# Design review: a minibinder against RimM

The target, ribosome maturation factor RimM from Spirochaetota: MNYIKIGFIKKPHGIKGELKVLPLSDGFERFKKLKKILIEKNGEYVSISIESVKCMNDEVVMKFQGVSDRDCADTYRDYYIYVEREEAAELDEWEFYTQDLIDLPVYYQEQLIGTVVDVQNFGANDNIEIKMNDGKTVYYPFHRDFLEKVDVNNKIIQISQYDGFFD

The starting binder, 83 residues long: MSKRFKEFMELLEKDEPKAIEQYEEIQRQYASFRFGVKPEKLEVKAKYLIDDGLPKINLTVTYNGEEKVQESYLLERLIGGKQ

The two are predicted to dock like this:
């Protein structure tokens, strides 16, 4: 089952059941197009229809159907918001889900140099962790200046620089 | 949840100074390549904080009199995005 984590419910907003949501993806516009989301509760994904989404002072405020007051909204505090992968197809060209990058082969000038074993996509600046054939790992910048190609469908990452990262 | 994120958050809770030191080292390497500067010429400082109930990290990178500050959530995000 392919559920994609896209947001985090911070706290109630107001008294009418609205919730402040922190996006875990780029862009408020993606949230405005959503008709439903899922919340993971006790190992199960529960579908919730979205009544409204608005952006206020760099914050996303969402209204879920059936959530009418602050007490009910508060029961959603600290939950992550998920979508089915099929509904996440509107990612920008340079946006990737971490699970899609794990285990991808990494090439430099057509030569396989390693595989992605993890990512660092929390806090500042994104990195991928590449495990080389000798078992050592290297952190490599996940930034367009350092990546020639990232193709999750064809399972290829092509890096543009080698010296200084791997030696 | 990625293995590195889980491990980092556990270390942050258990031994904050060590978690910050590891984070600074990774960011030092990133900045070294991003700016084309030797790692030892960079001043890198990270500070963990809680803002409005959410974990954040403040990163300051300084070289040649320039100071760059980034504040980011310590939550897993989609990777990439901005060009």
């Amino acid at each position: 089952m392919n559920y994609i984590k896209i947001g985090f419910i911070k706290k109630p907003h107001g008294i009418k059941g609205e919730l402040k949501v922190l996006p875990l993806s780029d862009g408020f516009e993606r949230f405005k197009k959503l008709k439903k989301i899922l919340i993971e509760k006790n190992g199960e994904y529960v579908s919730i229809s979205i009544e409204s989404v608005k952006c206020m002072n760099d914050e996303v405020v969402m209204k879920f159907q059936g959530v009418s007051d602050r007490d009910c909204a508060d029961t959603y505090r600290d939950y992550y918001i998920y979508v089915e992968r099929e509904e996440a197809a509107e990612l920008d060209e340079w946006e990737f889900y971490t699970q899609d990058l794990i285990d991808l082969p990494v090439y430099y000038q057509e030569q396989l140099i390693g595989t992605v074993v993890d990512v660092q996509n929390f806090g500042a600046n994104d990195n991928i962790e590449i495990k080389m054939n000798d078992g050592k790992t290297v952190y490599y910048p996940f930034h367009r200046d350092f990546l020639e190609k990232v193709d999750v469908n064809n399972k290829i990452i092509q890096i543009s620089q080698y010296d200084g990262f791997f030696d | 949840m990625s293995k590195r994120f889980k491990e980092f958050m556990e270390l942050l809770e258990k031994d904050e100074p060590k978690a910050i030191e590891q984070y600074e080292e990774i960011q030092r390497q990133y900045a070294s390549f991003r700016f084309g500067v030797k790692p030892e010429k960079l001043e890198v400082k990270a500070k963990y904080l809680i803002d409005d109930g959410l974990p954040k990290i403040n990163l300051t990178v300084t070289y040649n009199g320039e100071e760059k500050v980034q504040e980011s959530y310590l939550l897993e995000r989609l990777i990439g995005g901005k060009q």

The site centred on the target loop from Asn121 to Asp126. Binder Phe5, Phe8 and Leu74 gathered around target Phe122, while the binder's second helix reached toward target Pro141, His143 and Phe146. The binder's tail paired with the backbone of target Trp94 and Phe96, setting binder Ile79 in a largely hydrophobic pocket. All structures and binding effects here were computed, not measured.

Each trial mutated the best design so far, called the parent.

## 1. Position 31

Binder alanine 31, in the second helix and without lasting target contact, was mutated to leucine. The variant was predicted to bind more tightly and became the parent. Leu31 only grazed target Asn125, so the gain may have owed as much to steadying the helix as to direct contact.

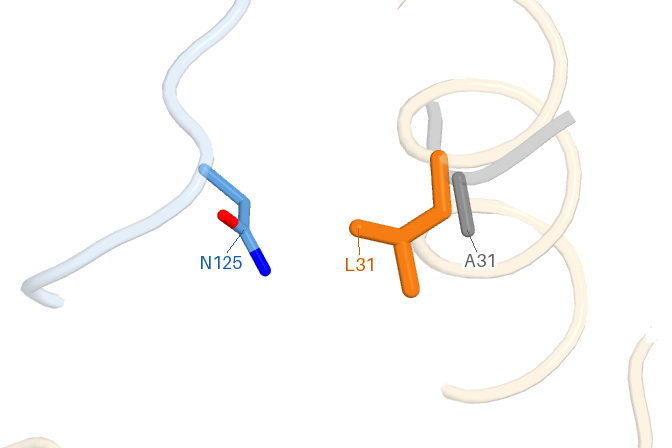
Alanine 31 to leucine beside target Asn125, with the old side chain gray, the new one orange and the target blue. Only one of the repeated predictions is pictured each time, with dashes for its possible hydrogen bonds; a bond that most other predictions lack is treated as absent in the text.

## 2. Positions 23, 30 and 59

The binder mutations were tyrosine 23 to arginine, tyrosine 30 to phenylalanine and leucine 59 to isoleucine. Tyr30 had rested against target Asn125 and Pro141; the other two had brushed target Phe122 and Asn125, respectively. The prediction was a severe regression from the parent. No reliable complex emerged, leaving the cause unresolved.

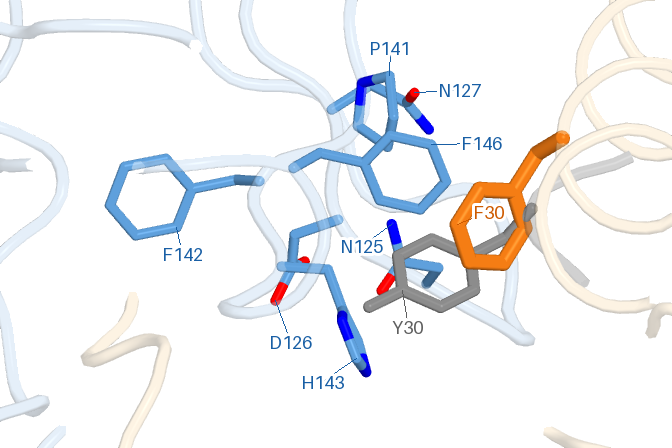
Tyrosine 30 to phenylalanine, with target Asn125, Pro141 and His143.

## 3. Positions 77, 79 and 83

In the binder's tail, arginine 77 went to aspartate, isoleucine 79 to valine and glutamine 83 to asparagine. Arg77 had touched target Leu24, Ile79 the pocket lined by target Phe96, Leu101, Val119 and Phe142, and Gln83 target His143 and Arg144. Together, the mutations were expected to impair binding greatly. The binder could not be placed reliably, perhaps because of the reversed charge or the shorter side chains.

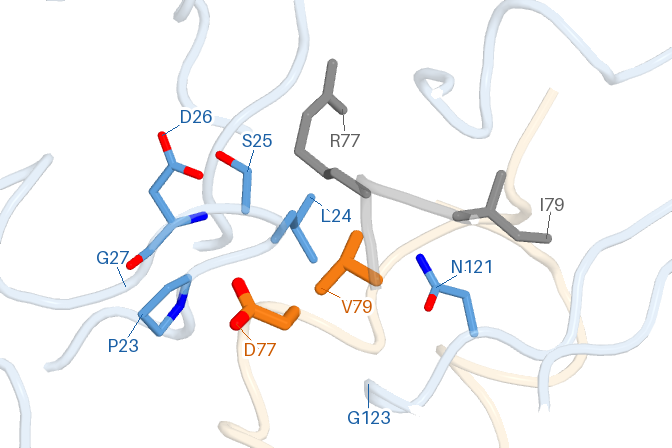
Isoleucine 79 to valine and arginine 77 to aspartate, with target Leu24, Asp26 and Asn121.

## 4. Positions 1, 26 and 77

This trial changed binder methionine 1 to tyrosine, isoleucine 26 to glutamine and arginine 77 to glycine. The originals had met target Lys5 (faintly), Gln120 and Leu24, respectively. The computed binding call was a large loss. Without a dependable structure, no mutation could be singled out.

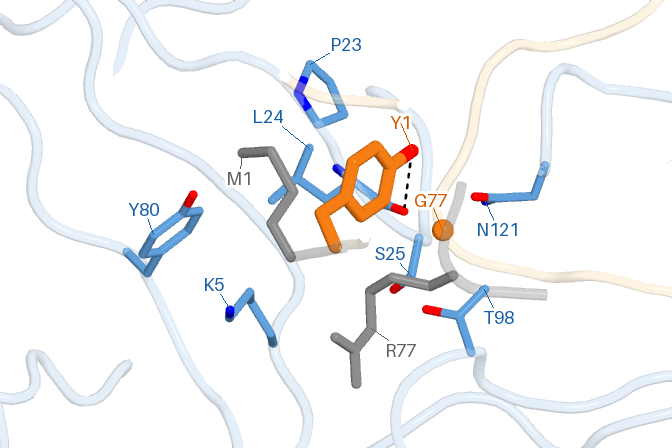
Arginine 77 to glycine and methionine 1 to tyrosine, with target Lys5, Leu24 and Asn121.

## 5. Position 83

The binder's terminal glutamine 83, which lay against target His143 and hydrogen-bonded to the backbone of target Arg144, was mutated to leucine. The variant was predicted to bind far less tightly than the parent. Its placement was uncertain, but leucine's side chain cannot hydrogen-bond, so a polar anchor may have been lost.

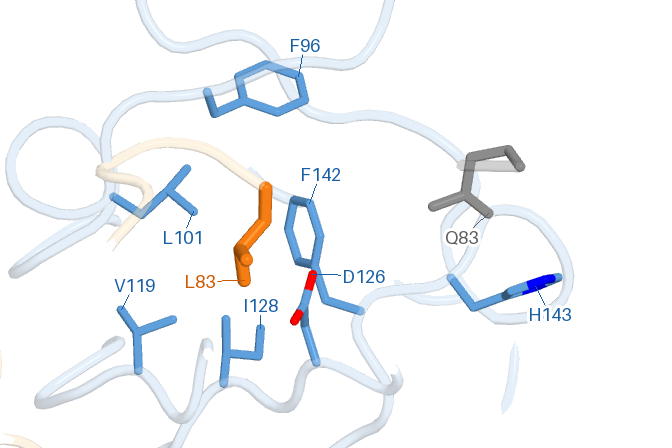
Glutamine 83 to leucine, with target Phe96, Phe142 and His143.

## 6. Positions 2, 72 and 76

Binder serine 2 went to arginine, serine 72 to isoleucine and glutamate 76 to isoleucine. Ser72 had sat against target Gly123, while Ser2 skimmed target Asp118 and Val119, and Glu76 target Leu24 and Asn121. The modelled result was a steep regression. No trustworthy arrangement was found, and the earlier contacts did not explain why.

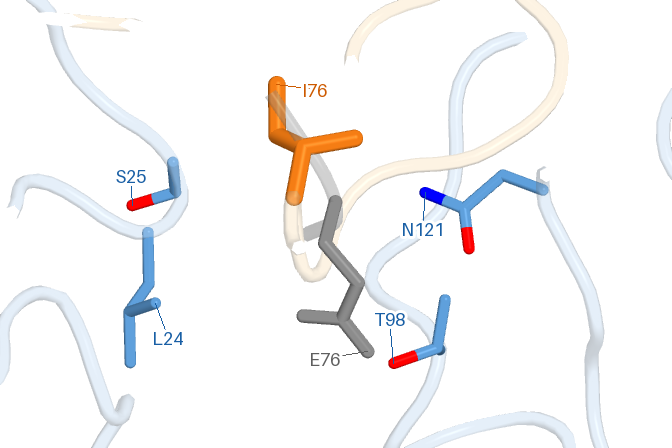
Glutamate 76 to isoleucine, with target Leu24, Thr98 and Asn121.

## 7. Positions 3, 8 and 50

The binder mutations were lysine 3 to arginine, phenylalanine 8 to tryptophan and isoleucine 50 to lysine. The Lys3 backbone had hydrogen-bonded to target Asp118, Phe8 had met target Phe122, and Ile50 had no persistent partner. The set made essentially no predicted difference to binding and was not kept. Arg3 only brushed target Asp118, while Trp8 retained the contact with target Phe122, suggesting that either aromatic ring could serve.

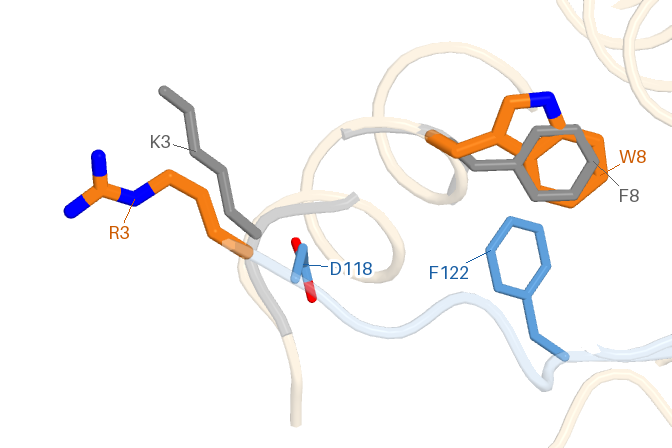
Phenylalanine 8 to tryptophan and lysine 3 to arginine, with target Asp118 and Phe122.

## 8. Positions 27 and 80

Binder glutamine 27 was mutated to lysine and glycine 80 to phenylalanine. Gln27 had hydrogen-bonded to target Asn125, and the Gly80 backbone to target Asp126. The predicted binding call was a loss. Lys27 bonded to the backbone of target Ala124, and Phe80 reached target Trp94, His143 and Arg144. However, binder Ile79 lost its packing against target Phe96 and Leu101, which may have outweighed the new contacts.

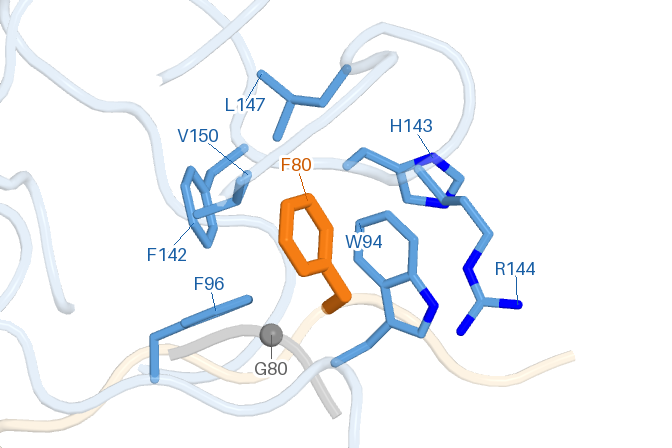
Glycine 80 to phenylalanine, with target Trp94, His143 and Arg144.

## 9. Positions 77 and 83

Binder arginine 77, against target Leu24, went to aspartate, and glutamine 83, against target His143 and Arg144, to glutamate. The complex was predicted to hold together far less tightly than the parent's. Its geometry was unresolved, though the added negative charge may have suited nearby target Asp26 and Asp126 poorly.

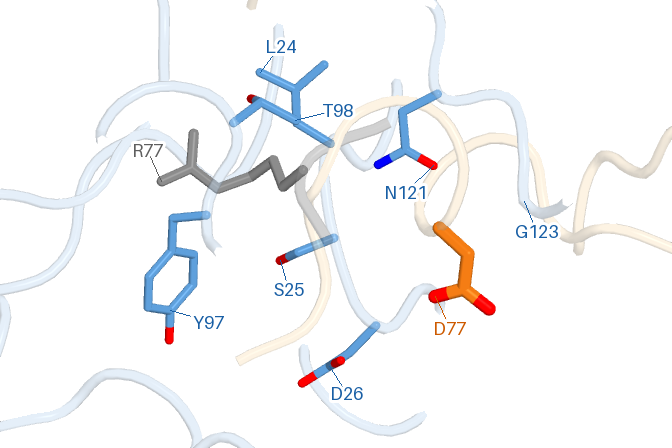
Arginine 77 to aspartate, with target Leu24, Asp26 and Asn121.

## 10. Positions 30 and 79

This trial changed binder tyrosine 30 to arginine and isoleucine 79 to phenylalanine. Tyr30 had covered target Asn125 and Pro141, and Ile79 had filled the pocket beside target Phe96. The computed outcome was a major regression. No credible complex formed; a ring too bulky for the pocket or lost aromatic packing at position 30 could have been responsible.

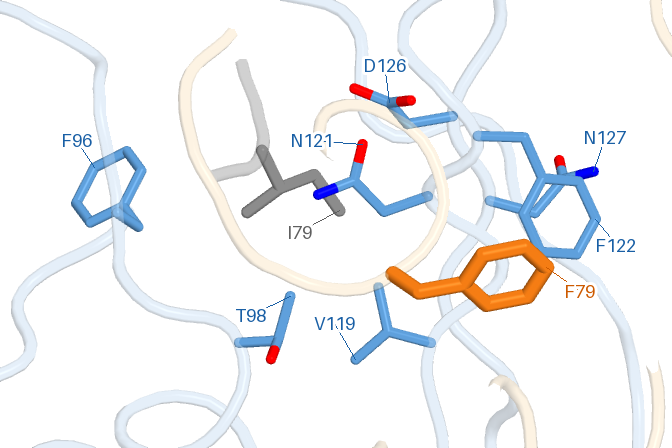
Isoleucine 79 to phenylalanine, with target Phe96, Val119 and Asn121.

## 11. Position 1

Binder methionine 1, in glancing contact with target Lys5, was mutated to tyrosine alone. This was expected to impair binding severely. The binder's position became uncertain, which so slight a contact did not explain. This mutation could therefore have sufficed for the loss in trial 4.

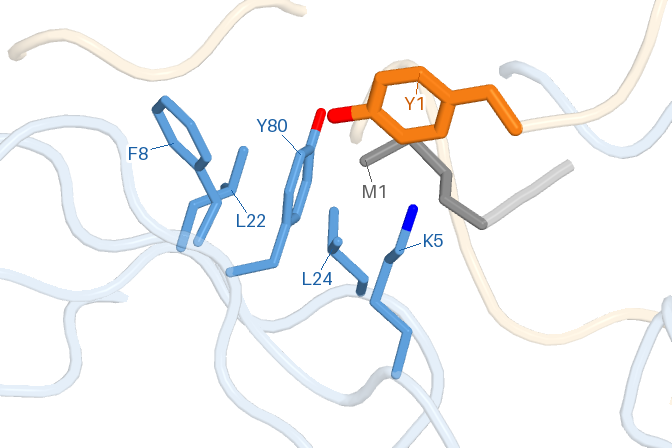
Methionine 1 to tyrosine, with target Lys5, Phe8 and Tyr80.

## 12. Positions 5, 31 and 54

Binder phenylalanine 5 went to valine, leucine 31 to methionine and leucine 54 to tyrosine. Phe5 had leaned on target Phe122, Leu31 had grazed target Asn125, and Leu54 had no stable contact in the parent. The modelled binding call was a heavy loss. Reduced aromatic packing was one possible cause, but no reliable structure supported it.

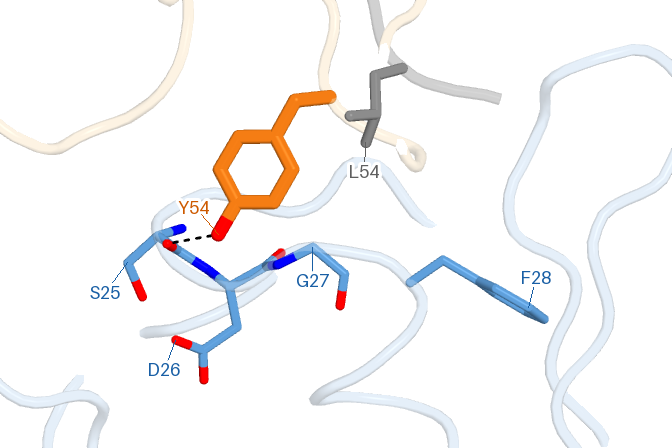
Leucine 54 to tyrosine, with target Ser25, Asp26 and Phe28.

## 13. Positions 1, 8 and 72

The binder mutations were methionine 1 to tryptophan, phenylalanine 8 to tryptophan and serine 72 to leucine. The originals had touched target Lys5 (lightly), Phe122 and Gly123, respectively. The variant was predicted to bind less tightly than the parent. Leu72 covered target Gly123 and Ala124, but Trp1 found no steady partner and Trp8 only skimmed target Phe122. Binder Gly80 also lost its hydrogen bond to target Asp126, suggesting a disturbed fit around the central loop.

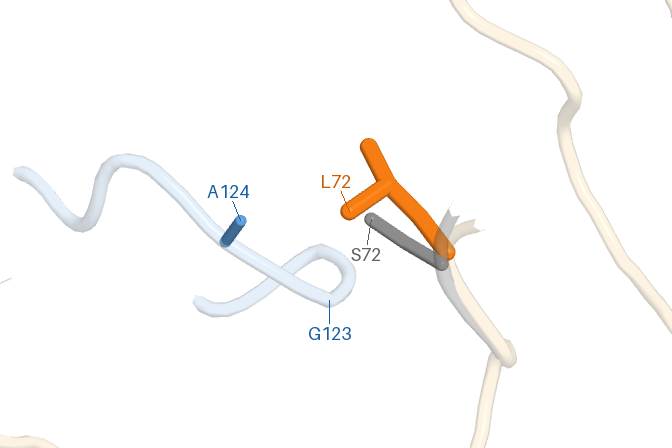
Serine 72 to leucine, with target Gly123 and Ala124.

## 14. Positions 23, 33 and 76

Binder tyrosine 23 went to phenylalanine, phenylalanine 33 to aspartate and glutamate 76 to methionine. Phe33 had rested on target Phe165, while Tyr23 brushed target Phe122, and Glu76 target Leu24 and Asn121. The prediction was a sharp regression, with no dependable placement. Putting a charge against an aromatic patch was a plausible cause, though not isolated.

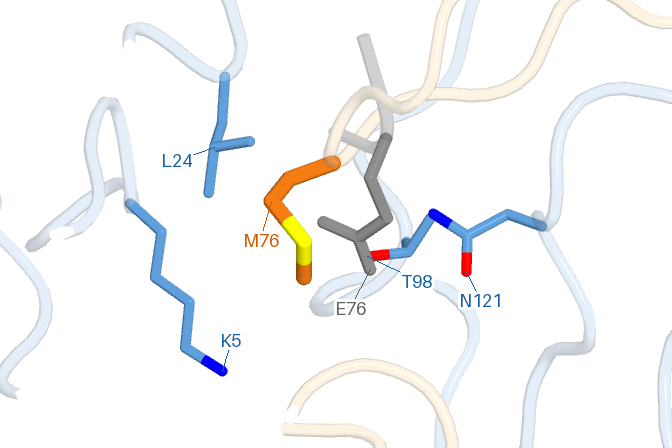
Glutamate 76 to methionine, with target Lys5, Leu24 and Asn121.

## 15. Positions 6, 31 and 83

This trial changed binder lysine 6 to tyrosine, leucine 31 to histidine and glutamine 83 to tryptophan. Lys6 had no regular partner, Leu31 had grazed target Asn125, and Gln83 had engaged target His143 and Arg144. The combination was expected to weaken binding greatly. The structure was uncertain, but removing Gln83 may have contributed, as in trial 5.

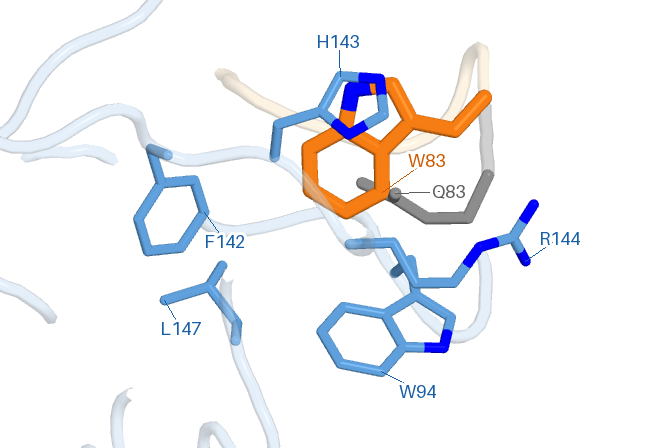
Glutamine 83 to tryptophan, with target Trp94, His143 and Arg144.

## 16. Positions 5 and 79

Binder phenylalanine 5, against target Phe122, was mutated to tyrosine, and isoleucine 79, in the target pocket, to lysine. The computed binding call was a large loss. No convincing complex emerged, possibly because burying a charge among hydrophobic side chains is costly.

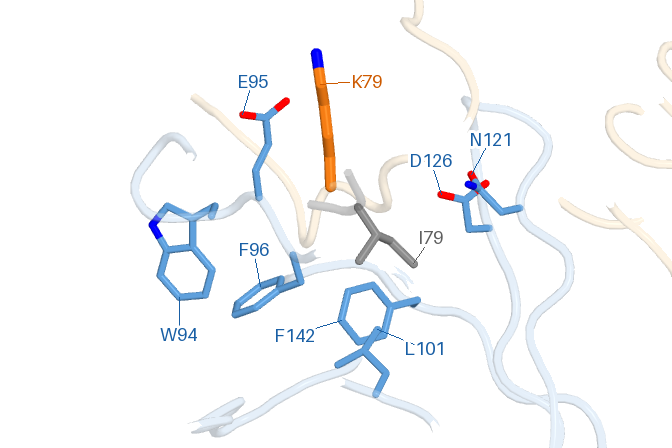
Isoleucine 79 to lysine, with target Phe96, Leu101 and Phe142.

## 17. Positions 41 and 66

Binder lysine 41, in a loop, went to serine, and glutamate 66, in the third strand, to lysine. Neither had consistently touched the target. The variant was predicted to bind more tightly and became the parent. The new residues also lacked steady contacts, so the effect was presumably indirect. Binder Met1, Arg4 and Ile26 gained contacts with target Tyr80, Val119 and Phe122, respectively, while others lapsed, including that between binder Phe5 and target Phe122.

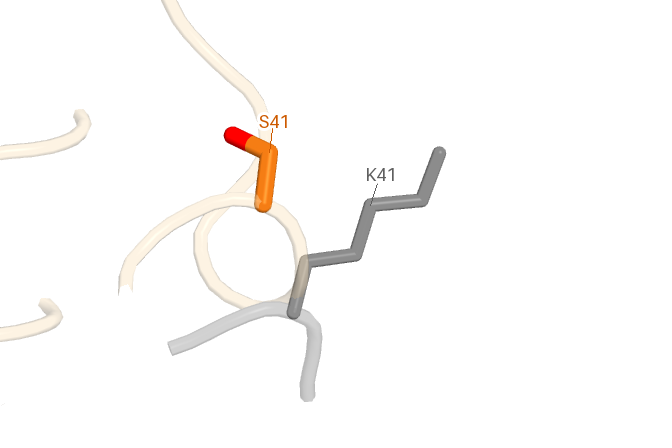
Lysine 41 to serine, with no target residue near enough to draw.

## 18. Positions 78, 80 and 81

The binder mutations were leucine 78 to aspartate, glycine 80 to isoleucine and glycine 81 to glutamine. In this parent, Leu78 occupied the pocket formerly held by Ile79. Gly80 made backbone hydrogen bonds with target Trp94 and Arg144, and Gly81 lightly touched the same area. The prediction was an improvement, and all three mutations were kept.

The binder shifted. Asp78 formed a salt bridge with target Lys5 and paired with the backbone of target Thr98. Ile80 took over much of the pocket, bonding to the backbone of target Phe96, and Gln81 hydrogen-bonded to target Asp26 and Glu95. The set probably helped by adding polar partners while keeping an aliphatic residue in the pocket.

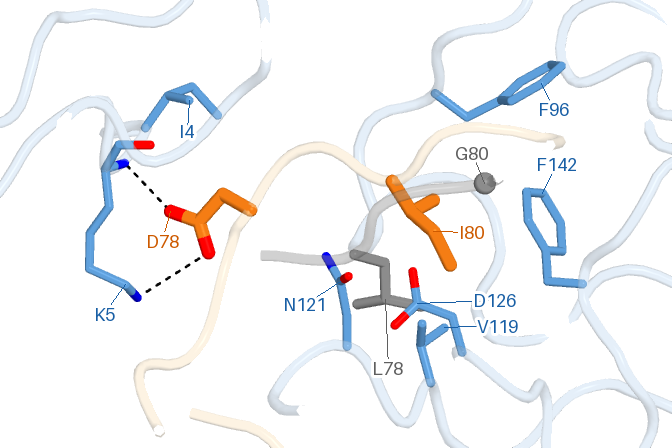
Leucine 78 to aspartate and glycine 80 to isoleucine, with target Lys5, Phe96 and Phe142.

## The resulting design

The best design came from trial 18: MSKRFKEFMELLEKDEPKAIEQYEEIQRQYLSFRFGVKPESLEVKAKYLIDDGLPKINLTVTYNGKEKVQESYLLERDIIQKQ

It carried Leu31, Ser41, Lys66, Asp78, Ile80 and Gln81. Its interface was modelled with confidence, and its predicted binding was far better than the starting binder's.

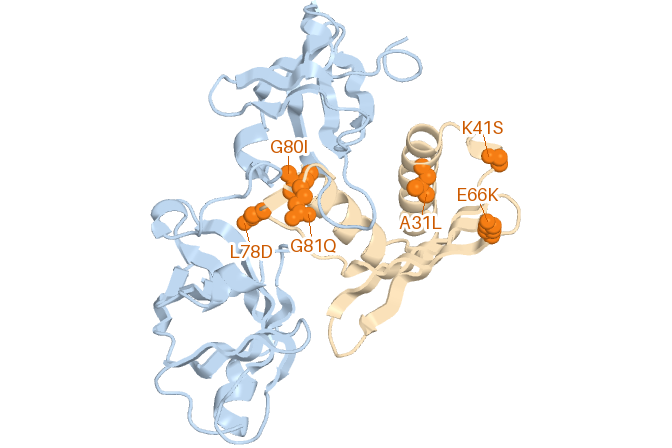
The final complex, with the target pale blue, the binder pale orange and the mutated side chains as orange spheres.

## What this target wants

The predictions favored a binder tail paired with the backbone of target Trp94 and Phe96, with isoleucine or leucine in the pocket by target Phe96 and Phe142. The position supplying that side chain varied. In the best design it was Ile80, with Ile79 against target Leu91 and Tyr97, and Asp78 and Gln81 meeting charged target residues.

Elsewhere, the favored binder kept aromatics at positions 5 and 8 against target Phe122, at 30 against target Pro141 and at 33 against target Phe165. Single mutations supported leucine over alanine at binder position 31, glutamine over leucine at 83 and methionine over tyrosine at 1.

The predictions also argued against replacing binder Arg77 or Ile79, enlarging Ser72, or putting an acid at position 33, although those warnings rested on combined mutations.